Our target was a bacterial protein containing a NifU C-terminal domain, from a family associated with iron-sulfur cluster assembly. The site was a largely helical surface with loops at its edge.

The target sequence was: MSLLDQVEAALDTIRPYLLTDGGNVSVEEITPENVVKLKLLGACGSCPMSIMTLKAGIEEAIKKAVPEITGVEAVNLTDIDDPNAVLPENLR

The binder began as this antibody Fv: VH: QVQLVQSGAELKKPGSSVKVSCKASGYSFTKYNMNWVKQAPGQGLEWIGRIVVFDGSTHYNQDFKDKATLTVDKSTNTAYMELSSLRSEDTAVYYCARQLFKHFPDWGQGTLVTVSS VL: DIQMTQSPSTLSASVGDRVTITCKASENIDVLLSWYQQKPGKAPKLLIYGAKNLETGVPSRFSGSGSGTDFTLTISSLQPDDFATYYCGQRLGFTATFGQGTKVEVK

Predicted complex (target, then binder):
Amino acid sequence: MSLLDQVEAALDTIRPYLLTDGGNVSVEEITPENVVKLKLLGACGSCPMSIMTLKAGIEEAIKKAVPEITGVEAVNLTDIDDPNAVLPENLR
Amino acid sequence: QVQLVQSGAELKKPGSSVKVSCKASGYSFTKYNMNWVKQAPGQGLEWIGRIVVFDGSTHYNQDFKDKATLTVDKSTNTAYMELSSLRSEDTAVYYCARQLFKHFPDWGQGTLVTVSS
Amino acid sequence: DIQMTQSPSTLSASVGDRVTITCKASENIDVLLSWYQQKPGKAPKLLIYGAKNLETGVPSRFSGSGSGTDFTLTISSLQPDDFATYYCGQRLGFTATFGQGTKVEVK
């Protein structure tokens, strides 16, 4: 099973939670340093603060299933350290 | 490794209040919601409410909205639940639980609160 | 609020038995159901999330299935460590609810 296949299998365990919130996720690449680059889709991609909590949860799910992964980055996110980021009501 | 360590057992009189603590370690405290669950003796699990650690906002089970108050102290990675106007039916073990998506992978060891006259 | 109803309330079984516990939600929760195990004096332990996904460190004799309103936890061959109370739980919206529990005890 490729590293990509393993990462996709990990994401599938949590995709039902994403779909309930009107979102999804695509893997854009896995870097030579084993960093997964994700694109958040649908409602997840349009709300910066839900993204911070969501990214943390996605990263935890991936790293638990695929210990070789060293990091997870979303390529379409506002920086999670951005002081202007706001957590949406439905993720609160 | 995630750990949630709760404060010790409490023996309280009716009408008083109690504040239970839950100290978190092994994860980024502000990135996950904290939930509280009641288990009365011999009974099942009853969800009390949750707090968004990042901004302190809360949502309560209607049965507990005038009973429980949830707060956090980000500087000490500690969540708190205060129970007011204690009555004998508040006697229970109280758990804190870390939320991941919509499930609870990590739980504190529980805090027994006993209310007796 | 979404009510969760488990059956049976109590189940007597022997080591080696196949054990099946059911959980019914009062409305459609898709696959957003979790199973927890609790032993006397201990905190609940997550076994399964998303109806069928085994939590890390949980033995493979545990499995979950179902979607919508009807869900099942199965223990393929009961071990001594599996005598416990089992709870299903859900949090589709902002409110979490649990089933009333199923006690699995030695026959």

I'll label binder residues HC or LC, for heavy or light chain, and unlabelled residues belong to the target. Numbering runs sequentially along each chain. Every structure and binding effect here was computed, and none was measured. A script chose the substitutions, and each trial was built on and compared with the best design so far, the incumbent.

Trial 1 was LC E55V, in CDR-L2, where the glutamate formed a salt bridge with the target's K64. Predicted affinity afterwards stood far below that of the incumbent. The variant could not be placed reliably on the target, so I can only infer that this lysine needed a charged partner, which valine could not supply.

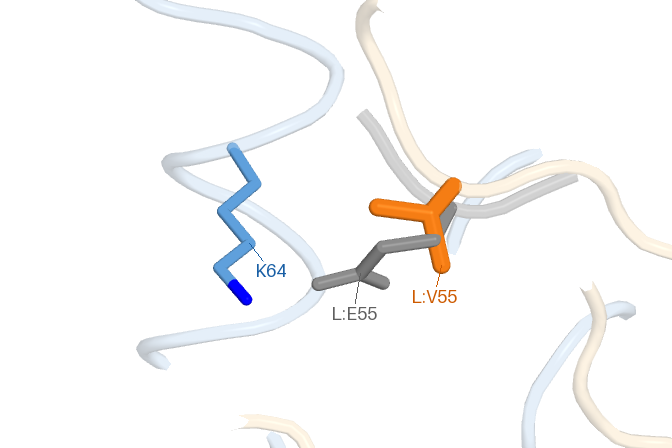
LC E55V is overlaid on the earlier pose near K64, with the old side chain gray, the new one orange and the target's residues blue. Throughout, dashed lines are the polar contacts of just the one model drawn; some don't hold up in repeat predictions, and the text doesn't count them.

Trial 2, HC D55Q, replaced a CDR-H2 aspartate paired with the target's R92. It was predicted to be roughly neutral for binding, and the incumbent stayed. The glutamine found no lasting partner, suggesting that this salt bridge, at the very end of the target chain, had contributed little.

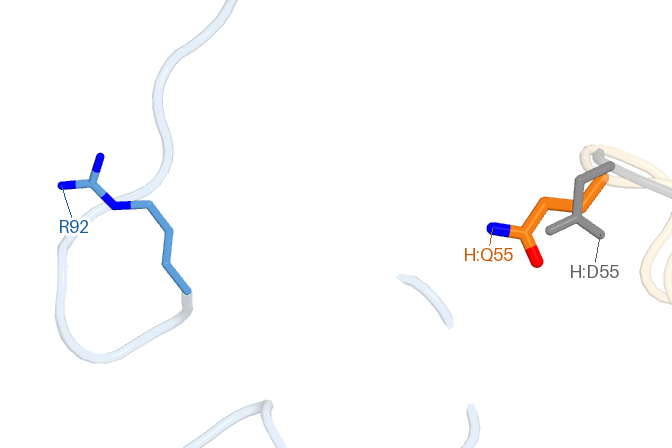
HC D55Q is shown with the target's R92.

Trial 3 was HC N33Y + HC S57D. The CDR-H1 asparagine grazed the target's L91 and R92, and the CDR-H2 serine hydrogen-bonded to that arginine. With the binder carrying both, computed affinity rose, and this became the incumbent. HC Y33 rested against T53, while HC D57 made no steady contact. The larger ring plausibly added useful packing, though neither substitution was tried alone.

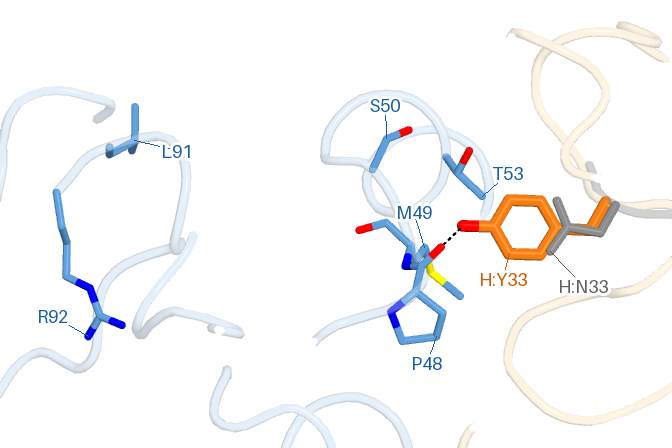
HC N33Y is shown with the target's P48, M49, S50, T53, L91 and R92.

Trial 4 was HC Y32R, in CDR-H1. The tyrosine lay against A56 and hydrogen-bonded to its backbone and to E60. Against the incumbent, the change was predicted to leave a far poorer binder. No dependable complex emerged. Despite the nearby glutamate, a flexible, charged chain was probably a poor replacement for a flat ring over alanine.

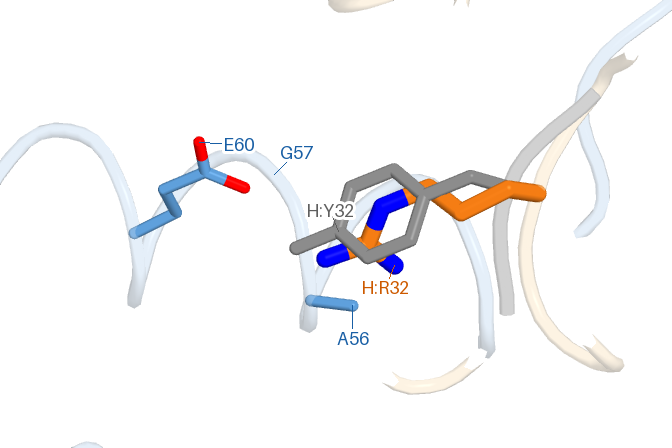
HC Y32R is overlaid on the earlier pose near A56, G57 and E60.

Trial 5, HC Y32F, took just the hydroxyl from that same tyrosine beside A56 and E60. With this change, the binder was expected to bind better, and it became the incumbent. Phenylalanine kept the packing on A56 without the hydrogen bonds. Perhaps those bonds had not repaid the cost of pulling the hydroxyl out of water.

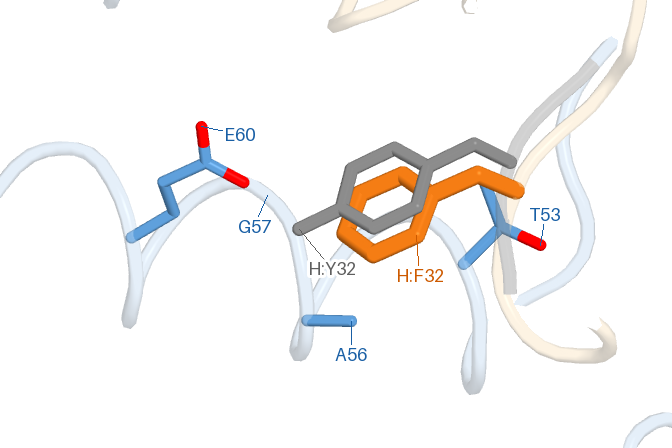
HC Y32F is shown with T53, A56, G57 and E60.

Trial 6 combined HC F32Y + HC F54Y + HC L100V + LC N53L. Beforehand, HC F32 touched A56, HC F54 met M52 and P83, HC L100 covered G57 and E60, and LC N53 lay against T13, hydrogen-bonding to its backbone. The combination greatly weakened modelled binding. With no trustworthy structure to inspect, I cannot assign the loss to any one substitution.

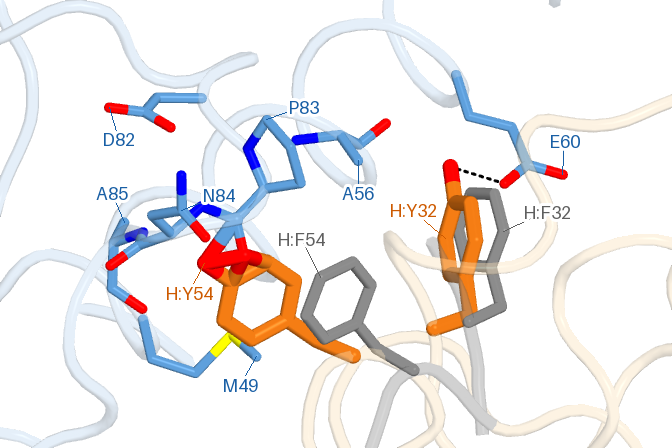
HC F54Y and HC F32Y are shown with target residues including M49, A56, E60 and P83.

Trial 7 was LC L32F, at a CDR-L1 leucine nestled against P16, Y17 and T20. Predicted affinity came out below the incumbent's. Phenylalanine touched the same residues, so the contacts did not explain the drop, although a rigid ring may have fitted less comfortably.

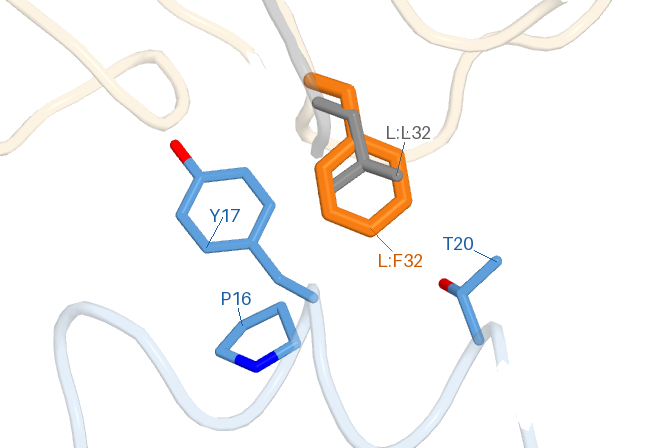
LC L32F is shown with P16, Y17 and T20.

Trial 8, HC H103F, changed a CDR-H3 histidine that both packed against Y17 and hydrogen-bonded to it. The substitution was predicted to benefit binding and was carried forward. Phenylalanine retained only the packing, which suggested that a nonpolar ring suited this tyrosine more than a polar one did.

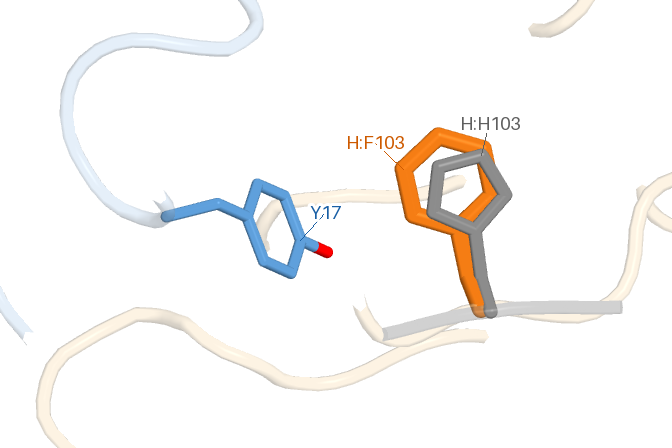
HC H103F is shown with Y17.

Trial 9 was LC S34G, at a CDR-L1 serine that only brushed Y17. With glycine there, computed affinity fell. The position had no steady target contact, and new packing between LC T56 and K64 did not compensate. Glycine loosens a backbone, so the serine may have been supporting the binder's own shape.

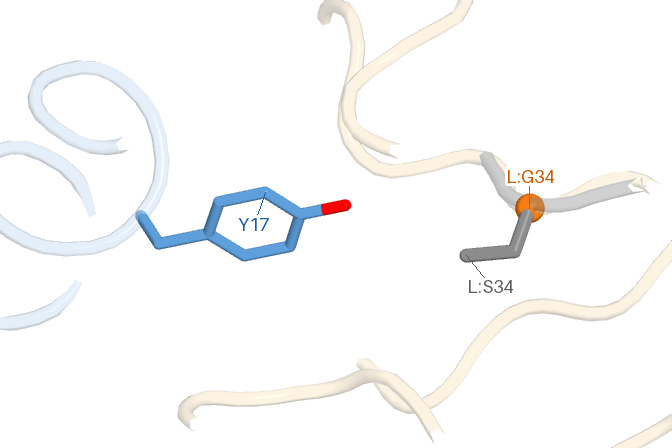
LC S34G is shown with Y17.

Trial 10 paired HC F32Y + HC L100V. The phenylalanine by now lay over A56 and G57, and the CDR-H3 leucine over G57 and E60. The pair was predicted to leave a much poorer binder, with no reliable placement. Since earlier designs had docked with tyrosine, I suspect the shorter, beta-branched valine, also present in trial 6, but it was never tested alone.

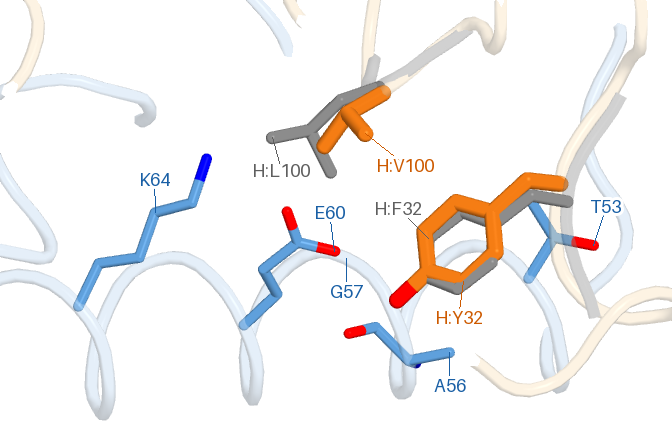
HC F32Y + HC L100V is overlaid on the earlier pose near T53, A56, G57, E60 and K64.

Trial 11, HC F103L, replaced the ring resting against Y17. Once it was made, the binder was expected to bind worse. Leucine still reached Y17, but HC F101 lost its own contact with that residue, and LC N53 lost its hydrogen bond to T13. The ring may have helped hold the surrounding interface in register.

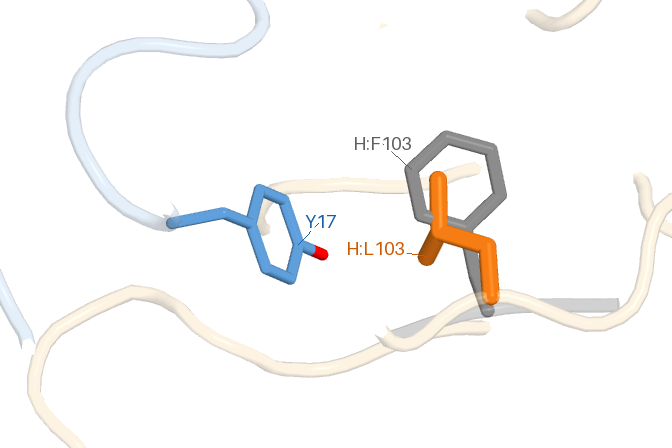
HC F103L is shown with Y17.

Trial 12 was HC F32Q + HC F103Y + LC L32I + LC F94L. In the incumbent, HC F32 covered A56 and G57, HC F103 met Y17, LC L32 spanned P16, Y17 and T20, and LC F94 had no regular partner. Together, the substitutions sharply weakened predicted binding. HC Q32 scarcely reached its patch and LC I32 lost T20, while HC Y103 kept Y17 and LC L94 stayed unengaged. Thinner packing was a plausible cause.

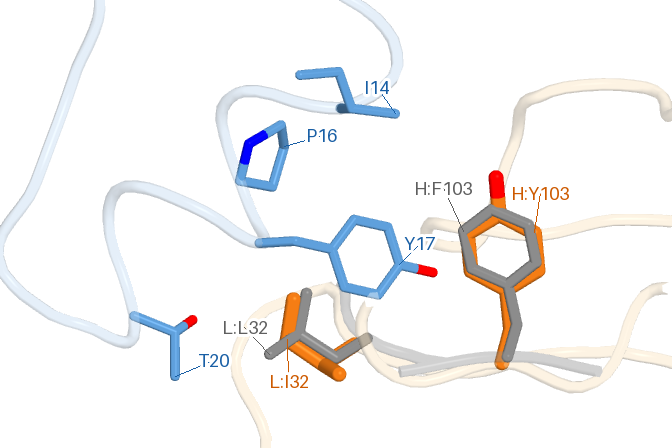
LC L32I and HC F103Y are shown with I14, P16, Y17 and T20.

Trial 13, LC N53Q, lengthened the CDR-L2 amide that touched T13 and hydrogen-bonded to its backbone. Computed affinity stood about level with that of the incumbent, which was retained. Glutamine kept the packing without the bond, so that bond appeared dispensable.

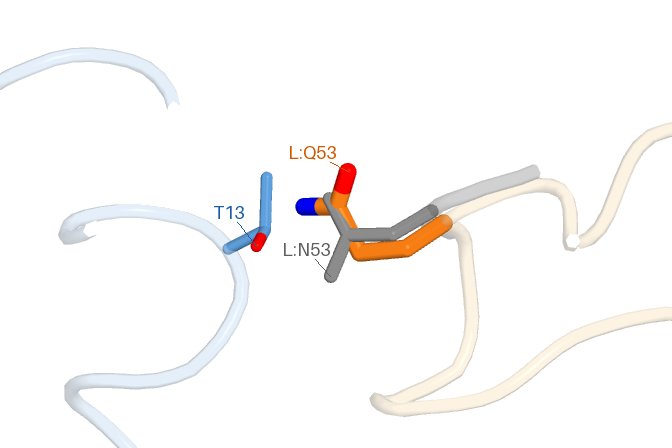
LC N53Q is shown with T13.

Trial 14 was HC F32M + LC L32I + LC L33F + LC G50Q. HC F32 sat on A56 and G57, and LC L32 on P16, Y17 and T20. LC L33 skimmed Y17, to which the backbone of LC G50 hydrogen-bonded. The set was predicted to be highly detrimental to binding. HC M32 lost G57, LC I32 lost P16, and LC F33 made no steady contact. LC Q50 kept the backbone bond and reached P16, and LC F94 picked up P48. However, HC F101 left L18, and T13 lost its hydrogen bond from LC Y49 and its packing with LC N53. These scattered losses probably outweighed the gains.

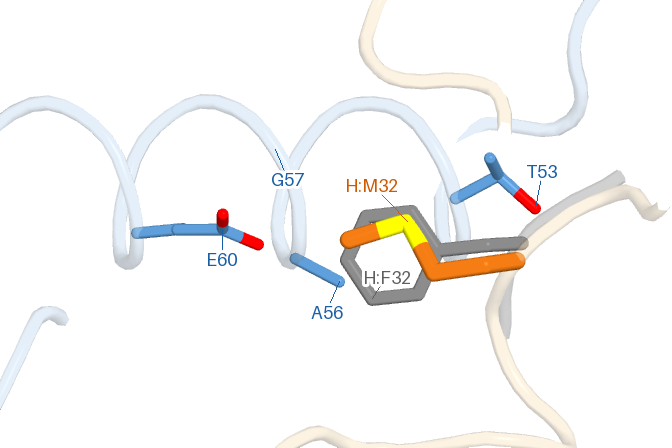
HC F32M is shown with T53, A56, G57 and E60.

Trial 15 was HC K31E + HC F32I + HC Y33Q + HC F101H. HC K31 touched M52 and A56, bonded through its backbone to T53, and formed a salt bridge with D81. HC F32 covered A56 and G57. HC Y33 lay on M49 and T53 and bonded to the backbone of P48 and S50, while HC F101 sat among I14, Y17, L18, G57 and I58. With all four substitutions, modelled affinity fell steeply, and no credible complex remained. Reversing a charge beside D81 and putting a polar ring in a greasy pocket could both have hurt, as could losing the CDR-H1 rings.

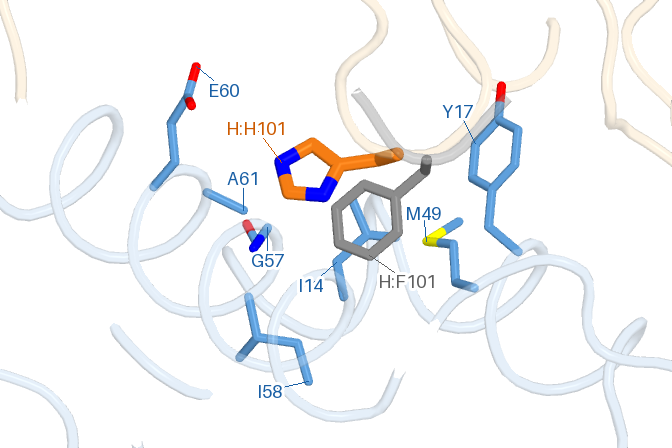
HC F101H is overlaid on the earlier pose among target residues including I14, Y17, G57 and I58.

Trial 16 was HC D57S + LC R91N + LC L92R + LC T95P, restoring the CDR-H2 serine and altering CDR-L3. Of the old residues, only LC L92 had even a glancing contact, with T20. The set was predicted to leave a better binder, and it became the incumbent. LC R92 hydrogen-bonded to T20, while the others still had no steady partner. That bond may have helped, but so might a reshaped loop, and the trial did not separate them.

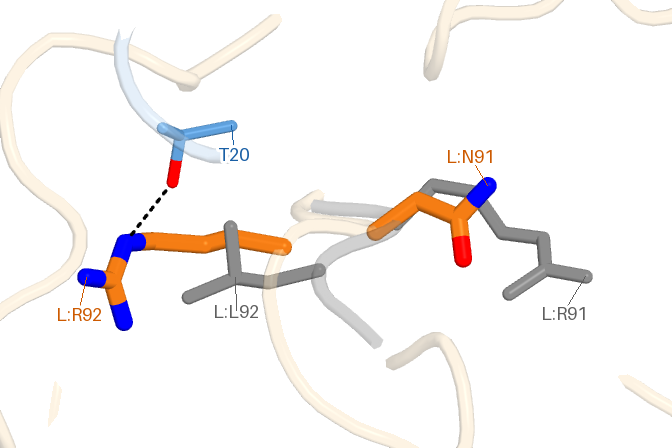
LC L92R and LC R91N are shown with T20.

That design was the best overall, predicted to bind far better than the start and with a confidently modelled interface. It carried HC Y32F + HC N33Y + HC H103F + LC R91N + LC L92R + LC T95P.

Its sequence was: VH: QVQLVQSGAELKKPGSSVKVSCKASGYSFTKFYMNWVKQAPGQGLEWIGRIVVFDGSTHYNQDFKDKATLTVDKSTNTAYMELSSLRSEDTAVYYCARQLFKFFPDWGQGTLVTVSS VL: DIQMTQSPSTLSASVGDRVTITCKASENIDVLLSWYQQKPGKAPKLLIYGAKNLETGVPSRFSGSGSGTDFTLTISSLQPDDFATYYCGQNRGFPATFGQGTKVEVK

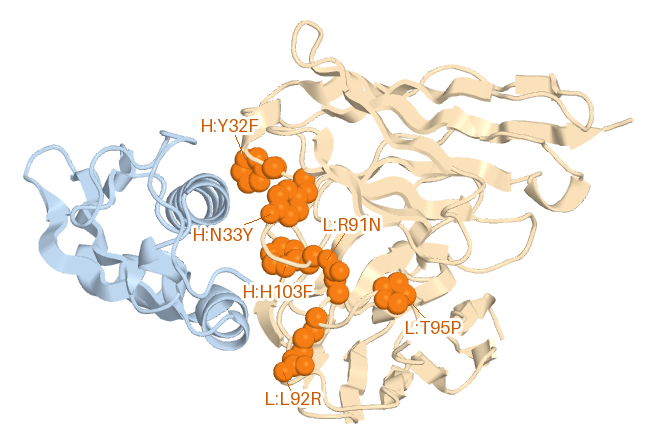
The whole final complex is shown with the target pale blue, the binder pale orange and the side chains that differ from the start as orange spheres.

So what did this target want? The predictions favored close nonpolar packing on its helices: phenylalanine at HC 32 over A56 and G57, phenylalanine at HC 103 against Y17, and leucine at LC 32 across P16, Y17 and T20. The favored design also kept HC F101 among the hydrophobic side chains and HC L100 over G57, and added HC Y33 on T53 and LC R92 at T20, although those positions were only varied in combinations.

Around that core, the predictions favored complementary charge, most clearly LC E55 opposite K64, with HC K31, HC R98 and HC K102 facing D81, E60 and D21, respectively. They argued against removing that glutamate, giving up the rings at HC 32 or HC 103, enlarging LC 32, or putting glycine at LC 34. Several hydrogen bonds appeared expendable, provided the packing beside them survived.